# Tuning a minibinder against HrgA

The starting design is a 91-residue minibinder that rests a loop and a helix against its target, the HrgA protein from the spotted fever group.

Target sequence, possibly a single domain: MSFFDHKTAIIKLLKTHAGKEFTASKIATWLVDTYPEEAKKKEEASNDKRLLNAKSKVRKRKIIIMIYRHTLNRLLRTI

Starting design: MSKKDANIIINLIDHVFPRGDPDEGEIIISPPPASKAVEAGKKVLKKYKNISFKSFLKSMKKNKKYKKRGMSDSDIKNEYKRFRFLQELYP

Here is the predicted structure of the unmutated complex.
Amino acid sequence: MSFFDHKTAIIKLLKTHAGKEFTASKIATWLVDTYPEEAKKKEEASNDKRLLNAKSKVRKRKIIIMIYRHTLNRLLRTI
Amino acid sequence: MSKKDANIIINLIDHVFPRGDPDEGEIIISPPPASKAVEAGKKVLKKYKNISFKSFLKSMKKNKKYKKRGMSDSDIKNEYKRFRFLQELYP
Repeated sequence: MSFFDHKTAIIKLLKTHAGKEFTASKIATWLVDTYPEEAKKKEEASNDKRLLNAKSKVRKRKIIIMIYRHTLNRLLRTI
Repeated sequence: MSKKDANIIINLIDHVFPRGDPDEGEIIISPPPASKAVEAGKKVLKKYKNISFKSFLKSMKKNKKYKKRGMSDSDIKNEYKRFRFLQELYP
């Protein structure tokens, strides 16, 4: 089992894009697009009811991006 | 942390995490392009790589910029988390 560290991935993004401004939404989208297998693992491991009830790939993608956005906000604001 | 070093770090944190997010509360991160001010900030990040929150708070509560902003201990704790994130961004 591999461990995916969202903080490490975000740091990699930021190091390569000096001078660019990033919102949590942009970073979440980048994470899903850059690490699709990790996004699929998160989908398969999730108990989120919105995700379990989603019937299309487009809707599942939207929900996964929202979950990543929430995780990222917690990373930089959390207690 | 010295007064000079604290000011350098506060300016770096403010630059990377711009304040005044318009209405949504969504985090904005802006890694700066190279500059003399950024290089000074990186040096201070390395100098204090092992600073505890308690020591950070003690220094920052005395800082004129944070006093003028009315920063609470909780606000300064959030700044410490951003400081620690910056130490990972600029090892």

The binder's loop, from Gly25 to Pro31, pairs its backbone with the target's Gly19, Phe22 and Ala24. From the binder's fifth helix, Phe85 and Leu89 cover a hydrophobic patch around target Ile11 and Leu14. Every structure and outcome here comes from computation, and no affinity has been measured. Each variant edits the binder's running best, initially the starting design.

## 1. Positions 29 and 88

Ile29 touches target Leu14 and Leu76, and Glu88 forms a salt bridge with target Lys7. What happens with leucine in place of Ile29 and tryptophan in place of Glu88?

The variant is less likely to bind, by the model, and is dropped. It has no reliable placement, so either the altered branching or the loss of charge could be responsible.

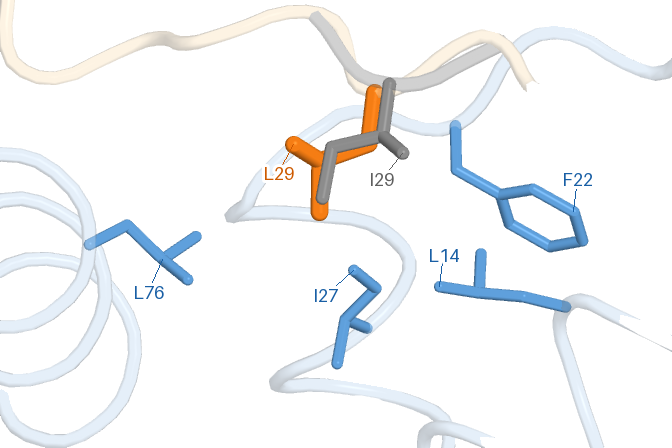
Leucine in place of Ile29 near target Leu14, Phe22 and Leu76, with the old side chain gray, the new one orange and target residues blue. Here and below, any dashes link polar atoms that lie close in one sampled model; the description keeps to bonds found in a majority of the models.

## 2. Positions 17, 33 and 85

Phe17 grazes target Leu76, Pro33 grazes target Ala18 and Gly19, and Phe85 covers target Ile11, Leu14 and Leu76. What about asparagine in place of Phe17, isoleucine in place of Pro33 and tyrosine in place of Phe85?

These edits are expected to reduce affinity greatly, and no dependable complex emerges. Burying a hydroxyl among hydrophobic side chains is one possible cost.

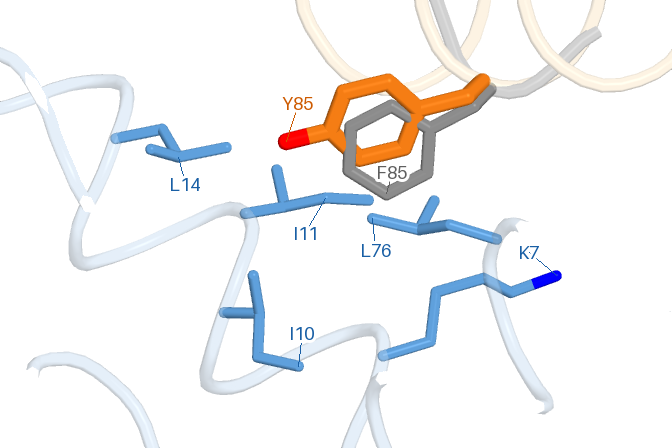
Tyrosine in place of Phe85, overlaid on the earlier pose, near target Ile11, Leu14 and Leu76.

## 3. Positions 27 and 28

Ile27 lies against target Asn73, Leu76 and Arg77, and Ile28 against target Glu21. How does the loop fare with tyrosine in place of Ile27 and asparagine in place of Ile28?

By the model, binding becomes far less likely, and the binder's position is uncertain. Side chains that branch near the backbone favor an extended chain, so losing both may loosen the loop.

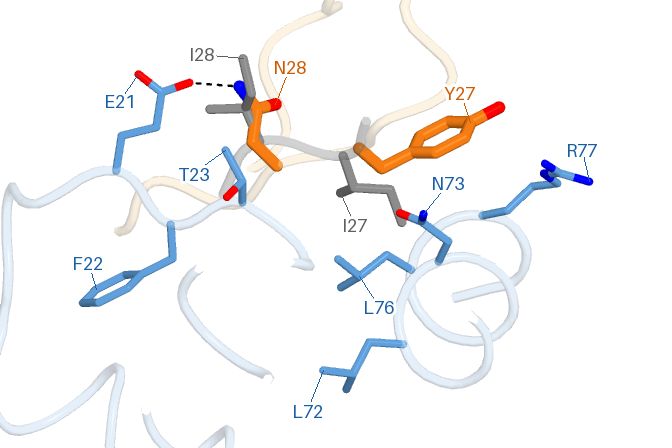
Tyrosine in place of Ile27 and asparagine in place of Ile28, near target Glu21, Leu76 and Arg77.

## 4. Position 81

Lys81 touches target Thr78 and Ile79, hydrogen bonding to the former's backbone. What does glutamine in place of Lys81 do?

Predicted affinity is about unchanged, and lysine stays. Glutamine only brushes target Thr78, and binder Leu89 leaves target Ile11, suggesting that the lost contacts contribute little here.

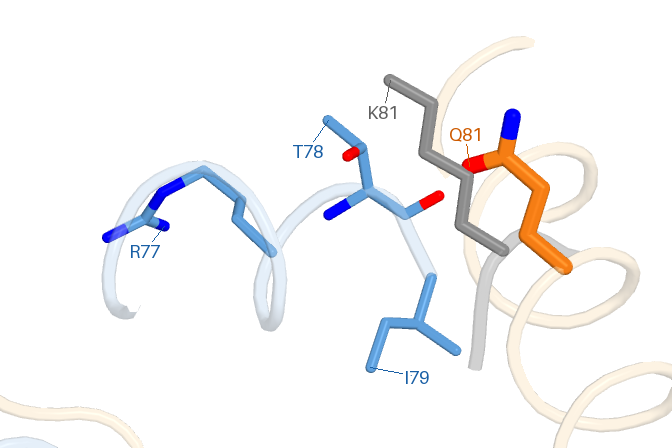
Glutamine in place of Lys81, near target Arg77, Thr78 and Ile79.

## 5. Positions 25 and 88

Gly25 hydrogen bonds through its backbone to target Arg77, while Glu88 pairs with target Lys7. What follows from tyrosine in place of Gly25 and threonine in place of Glu88?

A large reduction in affinity is expected, with no trustworthy arrangement to inspect. The loop may need a bend that glycine permits, though the helix edit could also matter.

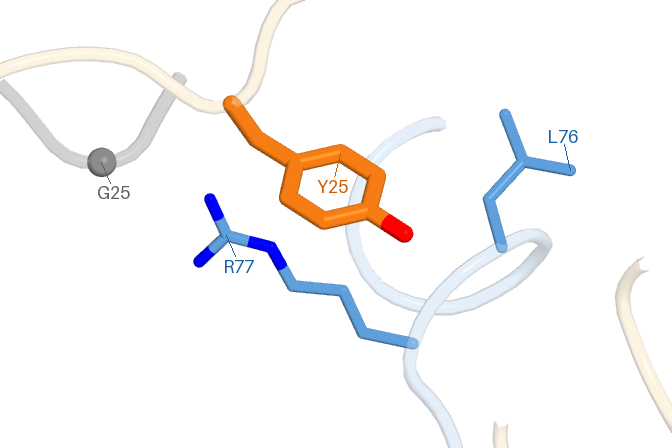
Tyrosine in place of Gly25, overlaid on the earlier pose, near target Leu76 and Arg77.

## 6. Positions 85 and 88

Phe85 covers the target's hydrophobic patch, and Glu88 meets target Lys7. How does the helix respond to leucine in place of Phe85 and tyrosine in place of Glu88?

The model finds this variant far less likely to bind and cannot place it reliably. Leucine may underfill the patch, and tyrosine cannot form a salt bridge.

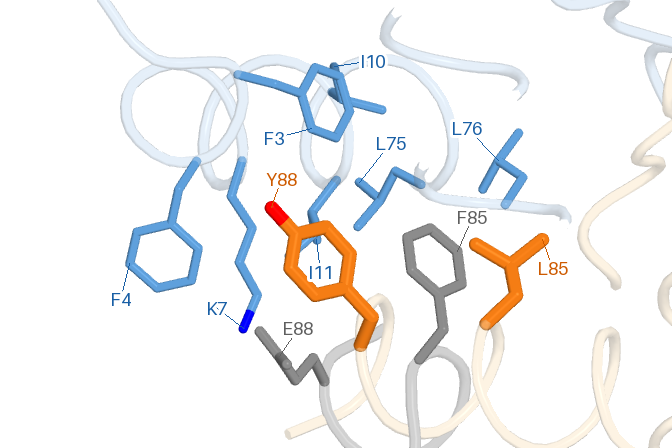
Leucine in place of Phe85 and tyrosine in place of Glu88, near target Lys7, Ile11 and Leu76.

## 7. Position 77

Lys77, on the binder's fifth helix, has no lasting contact with the target. What comes of methionine in place of Lys77?

The variant is about as likely to bind, by the model, so the starting design remains the running best. Methionine just reaches target Thr78, probably too lightly to matter.

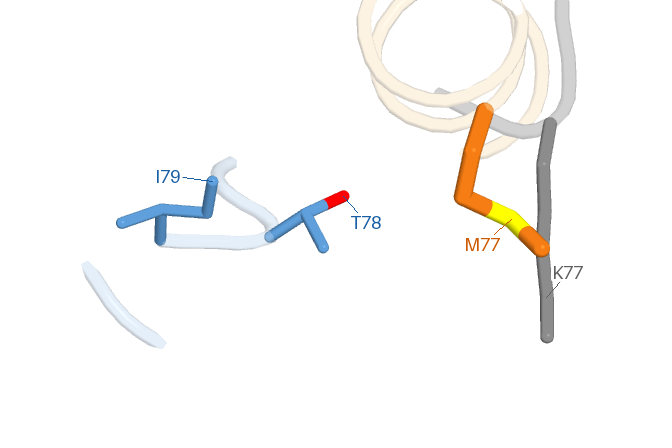
Methionine in place of Lys77, near target Thr78 and Ile79.

## 8. Positions 28, 88 and 89

Ile28 touches target Glu21, Glu88 pairs with target Lys7, and Leu89 rests on target Ile11 and Leu14. What about methionine in place of Ile28, leucine in place of Glu88 and valine in place of Leu89?

Together they are expected to reduce affinity sharply. No clear complex is predicted, but lost branching, lost charge or valine's shorter reach could each contribute.

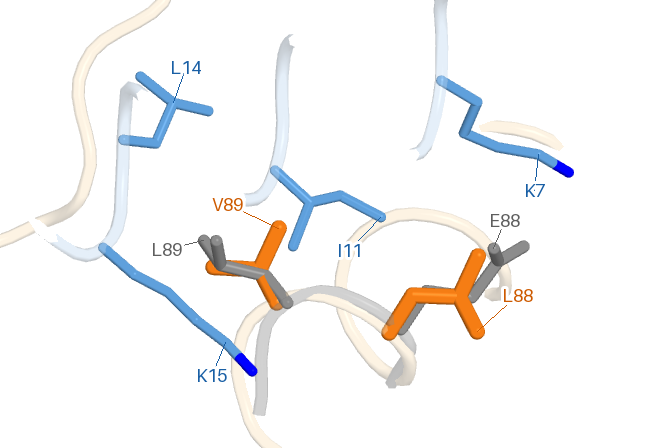
Leucine in place of Glu88 and valine in place of Leu89, near target Lys7, Ile11 and Leu14.

## 9. Position 31

Pro31 sits against target Leu14, Ala18 and Phe22, with a backbone hydrogen bond to target Gly19. What does tyrosine in place of Pro31 do?

It is expected to enhance affinity, and the variant becomes the running best. Tyrosine keeps the backbone bond and touches target Leu14, Lys15 and Ala18. Binder Ser30 and Leu89 gain hydrogen bonds to target Lys20 and Lys15, respectively, and binder Pro33 settles against target Gly19. The broad ring probably seats this end of the loop more snugly.

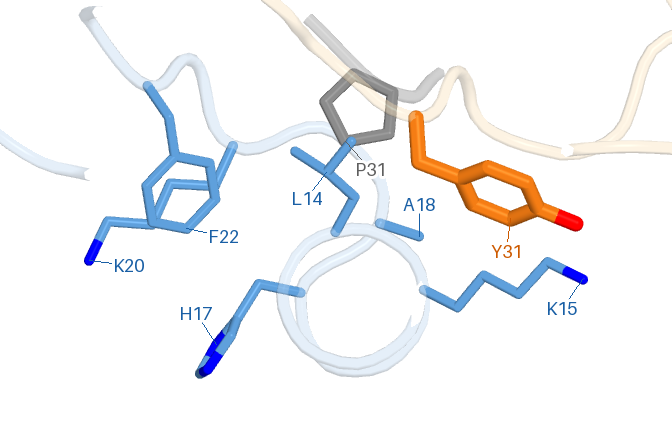
Tyrosine in place of Pro31, near target Leu14, Lys15 and Ala18.

## 10. Positions 20, 26 and 27

Gly20 has no steady partner, while Glu26 bonds with target Ala24, Ser25 and Arg69. Ile27 pairs backbones with target Ala24 and touches target Leu76 and Arg77. What happens with alanine in place of Gly20, glutamine in place of Glu26 and proline in place of Ile27?

Binding is more likely, by the model, and all three edits carry forward. The binder shifts, giving up those polar bonds, and Pro27 nestles against target Leu76, Arg77 and Thr78. Ala20 and Gln26 only skim the target. Binder Asp14 gains a salt bridge with target Arg77, and binder Phe17 meets target Leu75. A stiffer loop may favor this seating, though no edit is isolated.

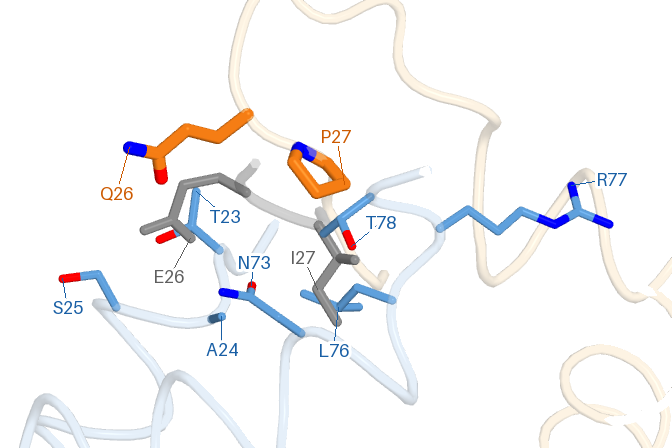
Proline in place of Ile27 and glutamine in place of Glu26, near target Thr23, Leu76 and Arg77.

## 11. Position 88

Glu88 still pairs with target Lys7. What changes with the shorter aspartate in place of Glu88?

Expected affinity hardly moves, and glutamate stays. Aspartate preserves the contact and salt bridge, suggesting some tolerance for side-chain length.

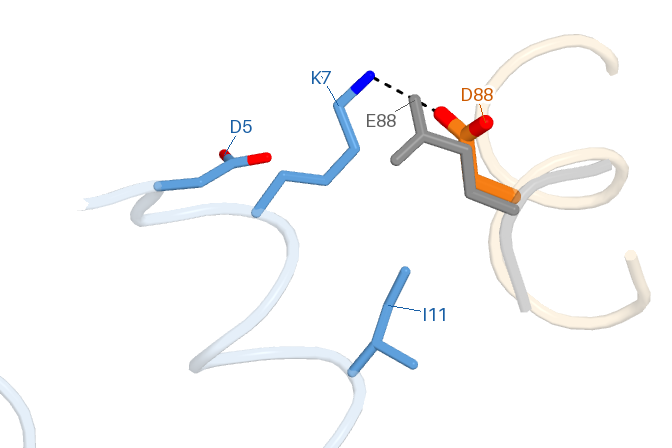
Aspartate in place of Glu88, near target Asp5, Lys7 and Ile11.

## 12. Positions 14, 29 and 78

Asp14, in the binder's first helix, pairs with target Arg77; Ile29 touches target Leu14, Phe22 and Leu76; and binder Asn78 lacks a steady partner. What about glutamate in place of Asp14, serine in place of Ile29 and aspartate in place of Asn78?

This variant is far less likely to bind, by the model, and has no convincing placement. Small, polar serine plausibly leaves a hydrophobic hollow unfilled, although the other edits may share the cost.

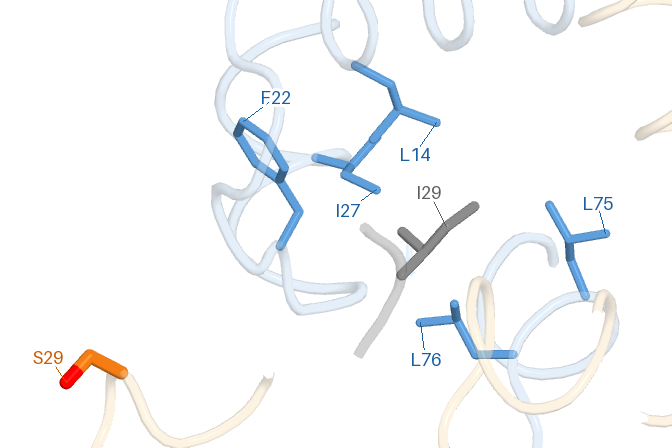
Serine in place of Ile29, overlaid on the earlier pose, near target Leu14, Phe22 and Leu76.

## 13. Positions 26, 27 and 31

Gln26 skims target Thr23, Pro27 meets target Leu76 through Thr78, and Tyr31 covers target Leu14, Lys15 and Ala18. What follows from glutamate in place of Gln26, isoleucine in place of Pro27 and lysine in place of Tyr31?

The combination is expected to reduce affinity greatly. Glu26 recovers its polar bonds, but Ile27 misses target Thr78 and Lys31 packs against target Leu14 alone. The binder shifts, separating Asp14 from target Arg77 and Phe17 from target Leu75. The restored bonds apparently cannot offset these losses.

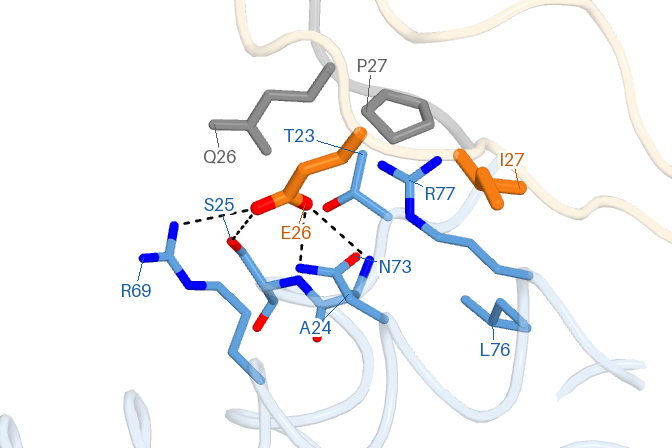
Isoleucine in place of Pro27 and glutamate in place of Gln26, near target Ser25, Arg69 and Leu76.

## 14. Positions 14 and 85

Asp14 pairs with target Arg77, and Phe85 now contacts target Lys7, Ile11, Leu14 and Leu75. How do methionine in place of Asp14 and tyrosine in place of Phe85 fare?

By the model, they make binding far less likely and leave the complex unresolved. Methionine cannot keep the salt bridge, and tyrosine's hydroxyl may suit the oily patch poorly.

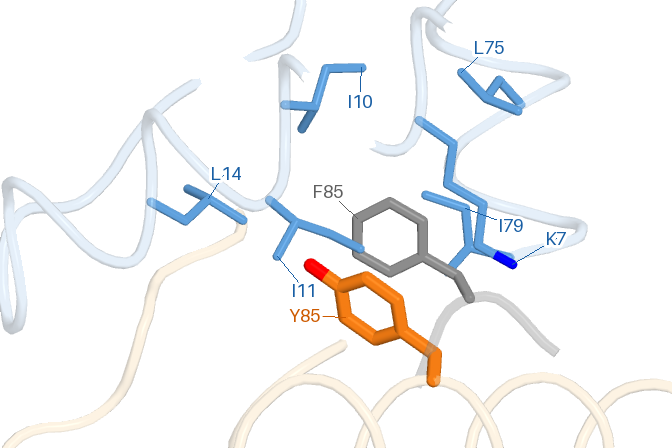
Tyrosine in place of Phe85, near target Ile11, Leu14 and Leu75.

## 15. Position 28

Ile28 lies along target Glu21 and Phe22. What does proline in place of Ile28 do?

This edit alone is expected to reduce affinity sharply. Proline touches only target Glu21, and the binder shifts. Its Asn78 gains contacts, but Asp14 and Phe17 lose target Arg77 and Leu75, respectively. Consecutive prolines may force the loop out of shape.

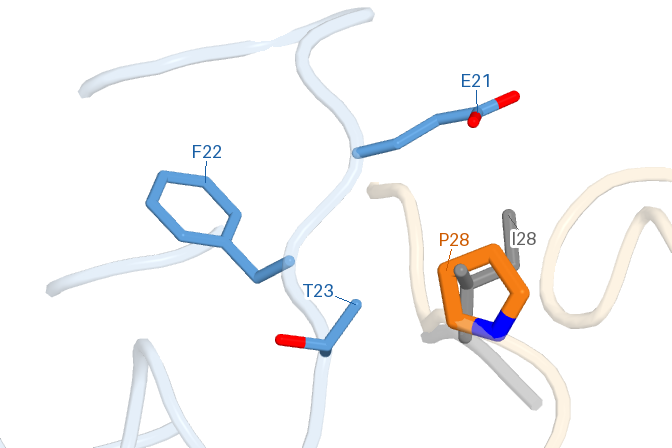
Proline in place of Ile28, near target Glu21, Phe22 and Thr23.

## 16. Positions 27, 28 and 85

Pro27 meets target Leu76 through Thr78, Ile28 meets target Glu21 and Phe22, and Phe85 covers the hydrophobic patch. What about glutamate in place of Pro27, phenylalanine in place of Ile28 and methionine in place of Phe85?

The model rates binding far less likely and offers no reliable contacts to explain why. Both the loop's stiffness and the helix's aromatic packing may suffer.

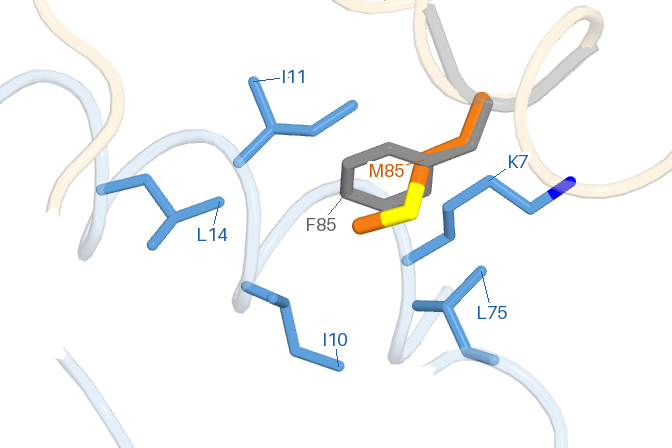
Methionine in place of Phe85, overlaid on the earlier pose, near target Ile11, Leu14 and Leu75.

## 17. Positions 28 and 88

Ile28 touches target Glu21 and Phe22, and Glu88 pairs with target Lys7. What happens with threonine in place of Ile28 and lysine in place of Glu88?

The pair is expected to enhance affinity and joins the running best. Threonine keeps both contacts and adds a hydrogen bond to target Glu21. Lysine still touches target Lys7 but forms a salt bridge with target Asp5. Either gain may outweigh the contacts that binder Ile29 and Ser30 give up with target Phe22 and Lys20, respectively.

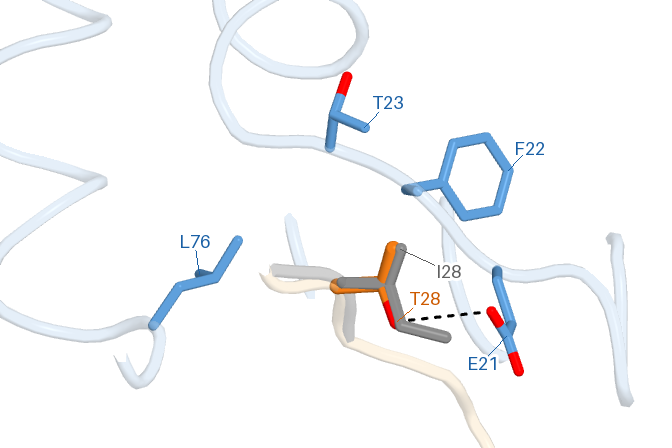
Threonine in place of Ile28, near target Glu21, Phe22 and Thr23.

## 18. Position 30

Ser30 rests against target Glu21. What comes of aspartate in place of Ser30?

The variant is far less likely to bind, by the model, so serine stays. No dependable structure shows the cause, but repulsion from target Glu21 is plausible.

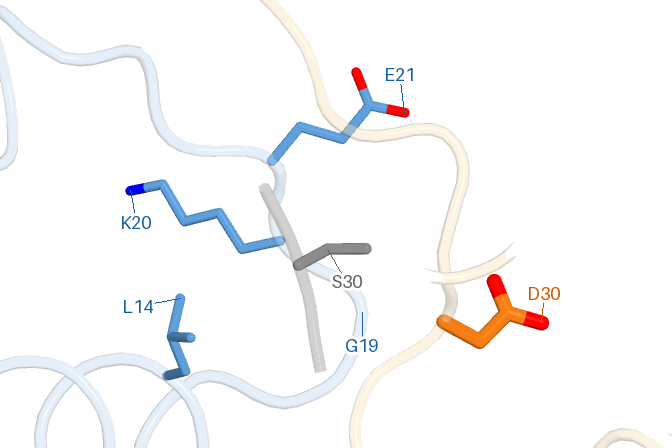
Aspartate in place of Ser30, overlaid on the earlier pose, near target Lys20 and Glu21.

## What the predictions favor

The overall best is variant 17, which carries Ala20, Gln26, Pro27, Thr28, Tyr31 and Lys88. By the model, it is far more likely to bind than the starting design.

Final design: MSKKDANIIINLIDHVFPRADPDEGQPTISYPPASKAVEAGKKVLKKYKNISFKSFLKSMKKNKKYKKRGMSDSDIKNEYKRFRFLQKLYP

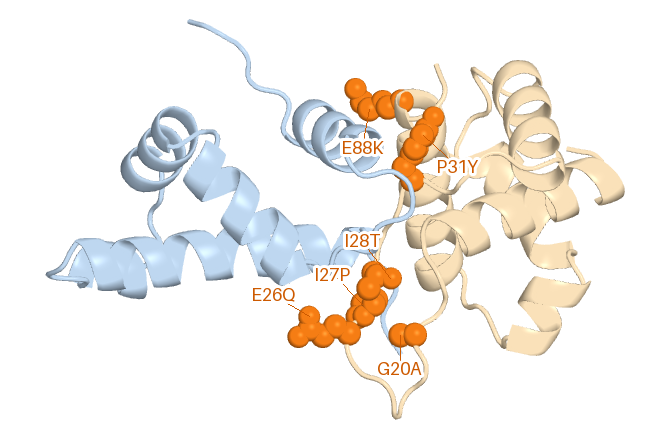
The whole final complex, with the target pale blue, the binder pale orange and side chains that differ from the start as orange spheres.

The predictions favor a binder loop that pairs backbones with target Gly19 and Phe22 while covering the nearby hydrophobic surface. Tyrosine at binder position 31 has the clearest support, since it helps on its own. Proline at 27, a side chain branched near the backbone at 28, and isoleucine at 29 also appear suitable, mostly on evidence from combined edits.

On the binder's fifth helix, the favored design keeps Phe85 and Leu89 over the patch around target Ile11. Binder position 88 accepts either charge, with target Lys7 or Asp5 as its partner. Binder Asp14 and Glu79 supply negative charge for target Arg77, and binder Phe17 covers target Leu75.

The predictions argue most directly against proline at binder position 28 and aspartate at 30. More tentatively, they discourage replacing the binder's Gly25 or Phe85, putting a small polar residue at 29, or leaving 88 uncharged.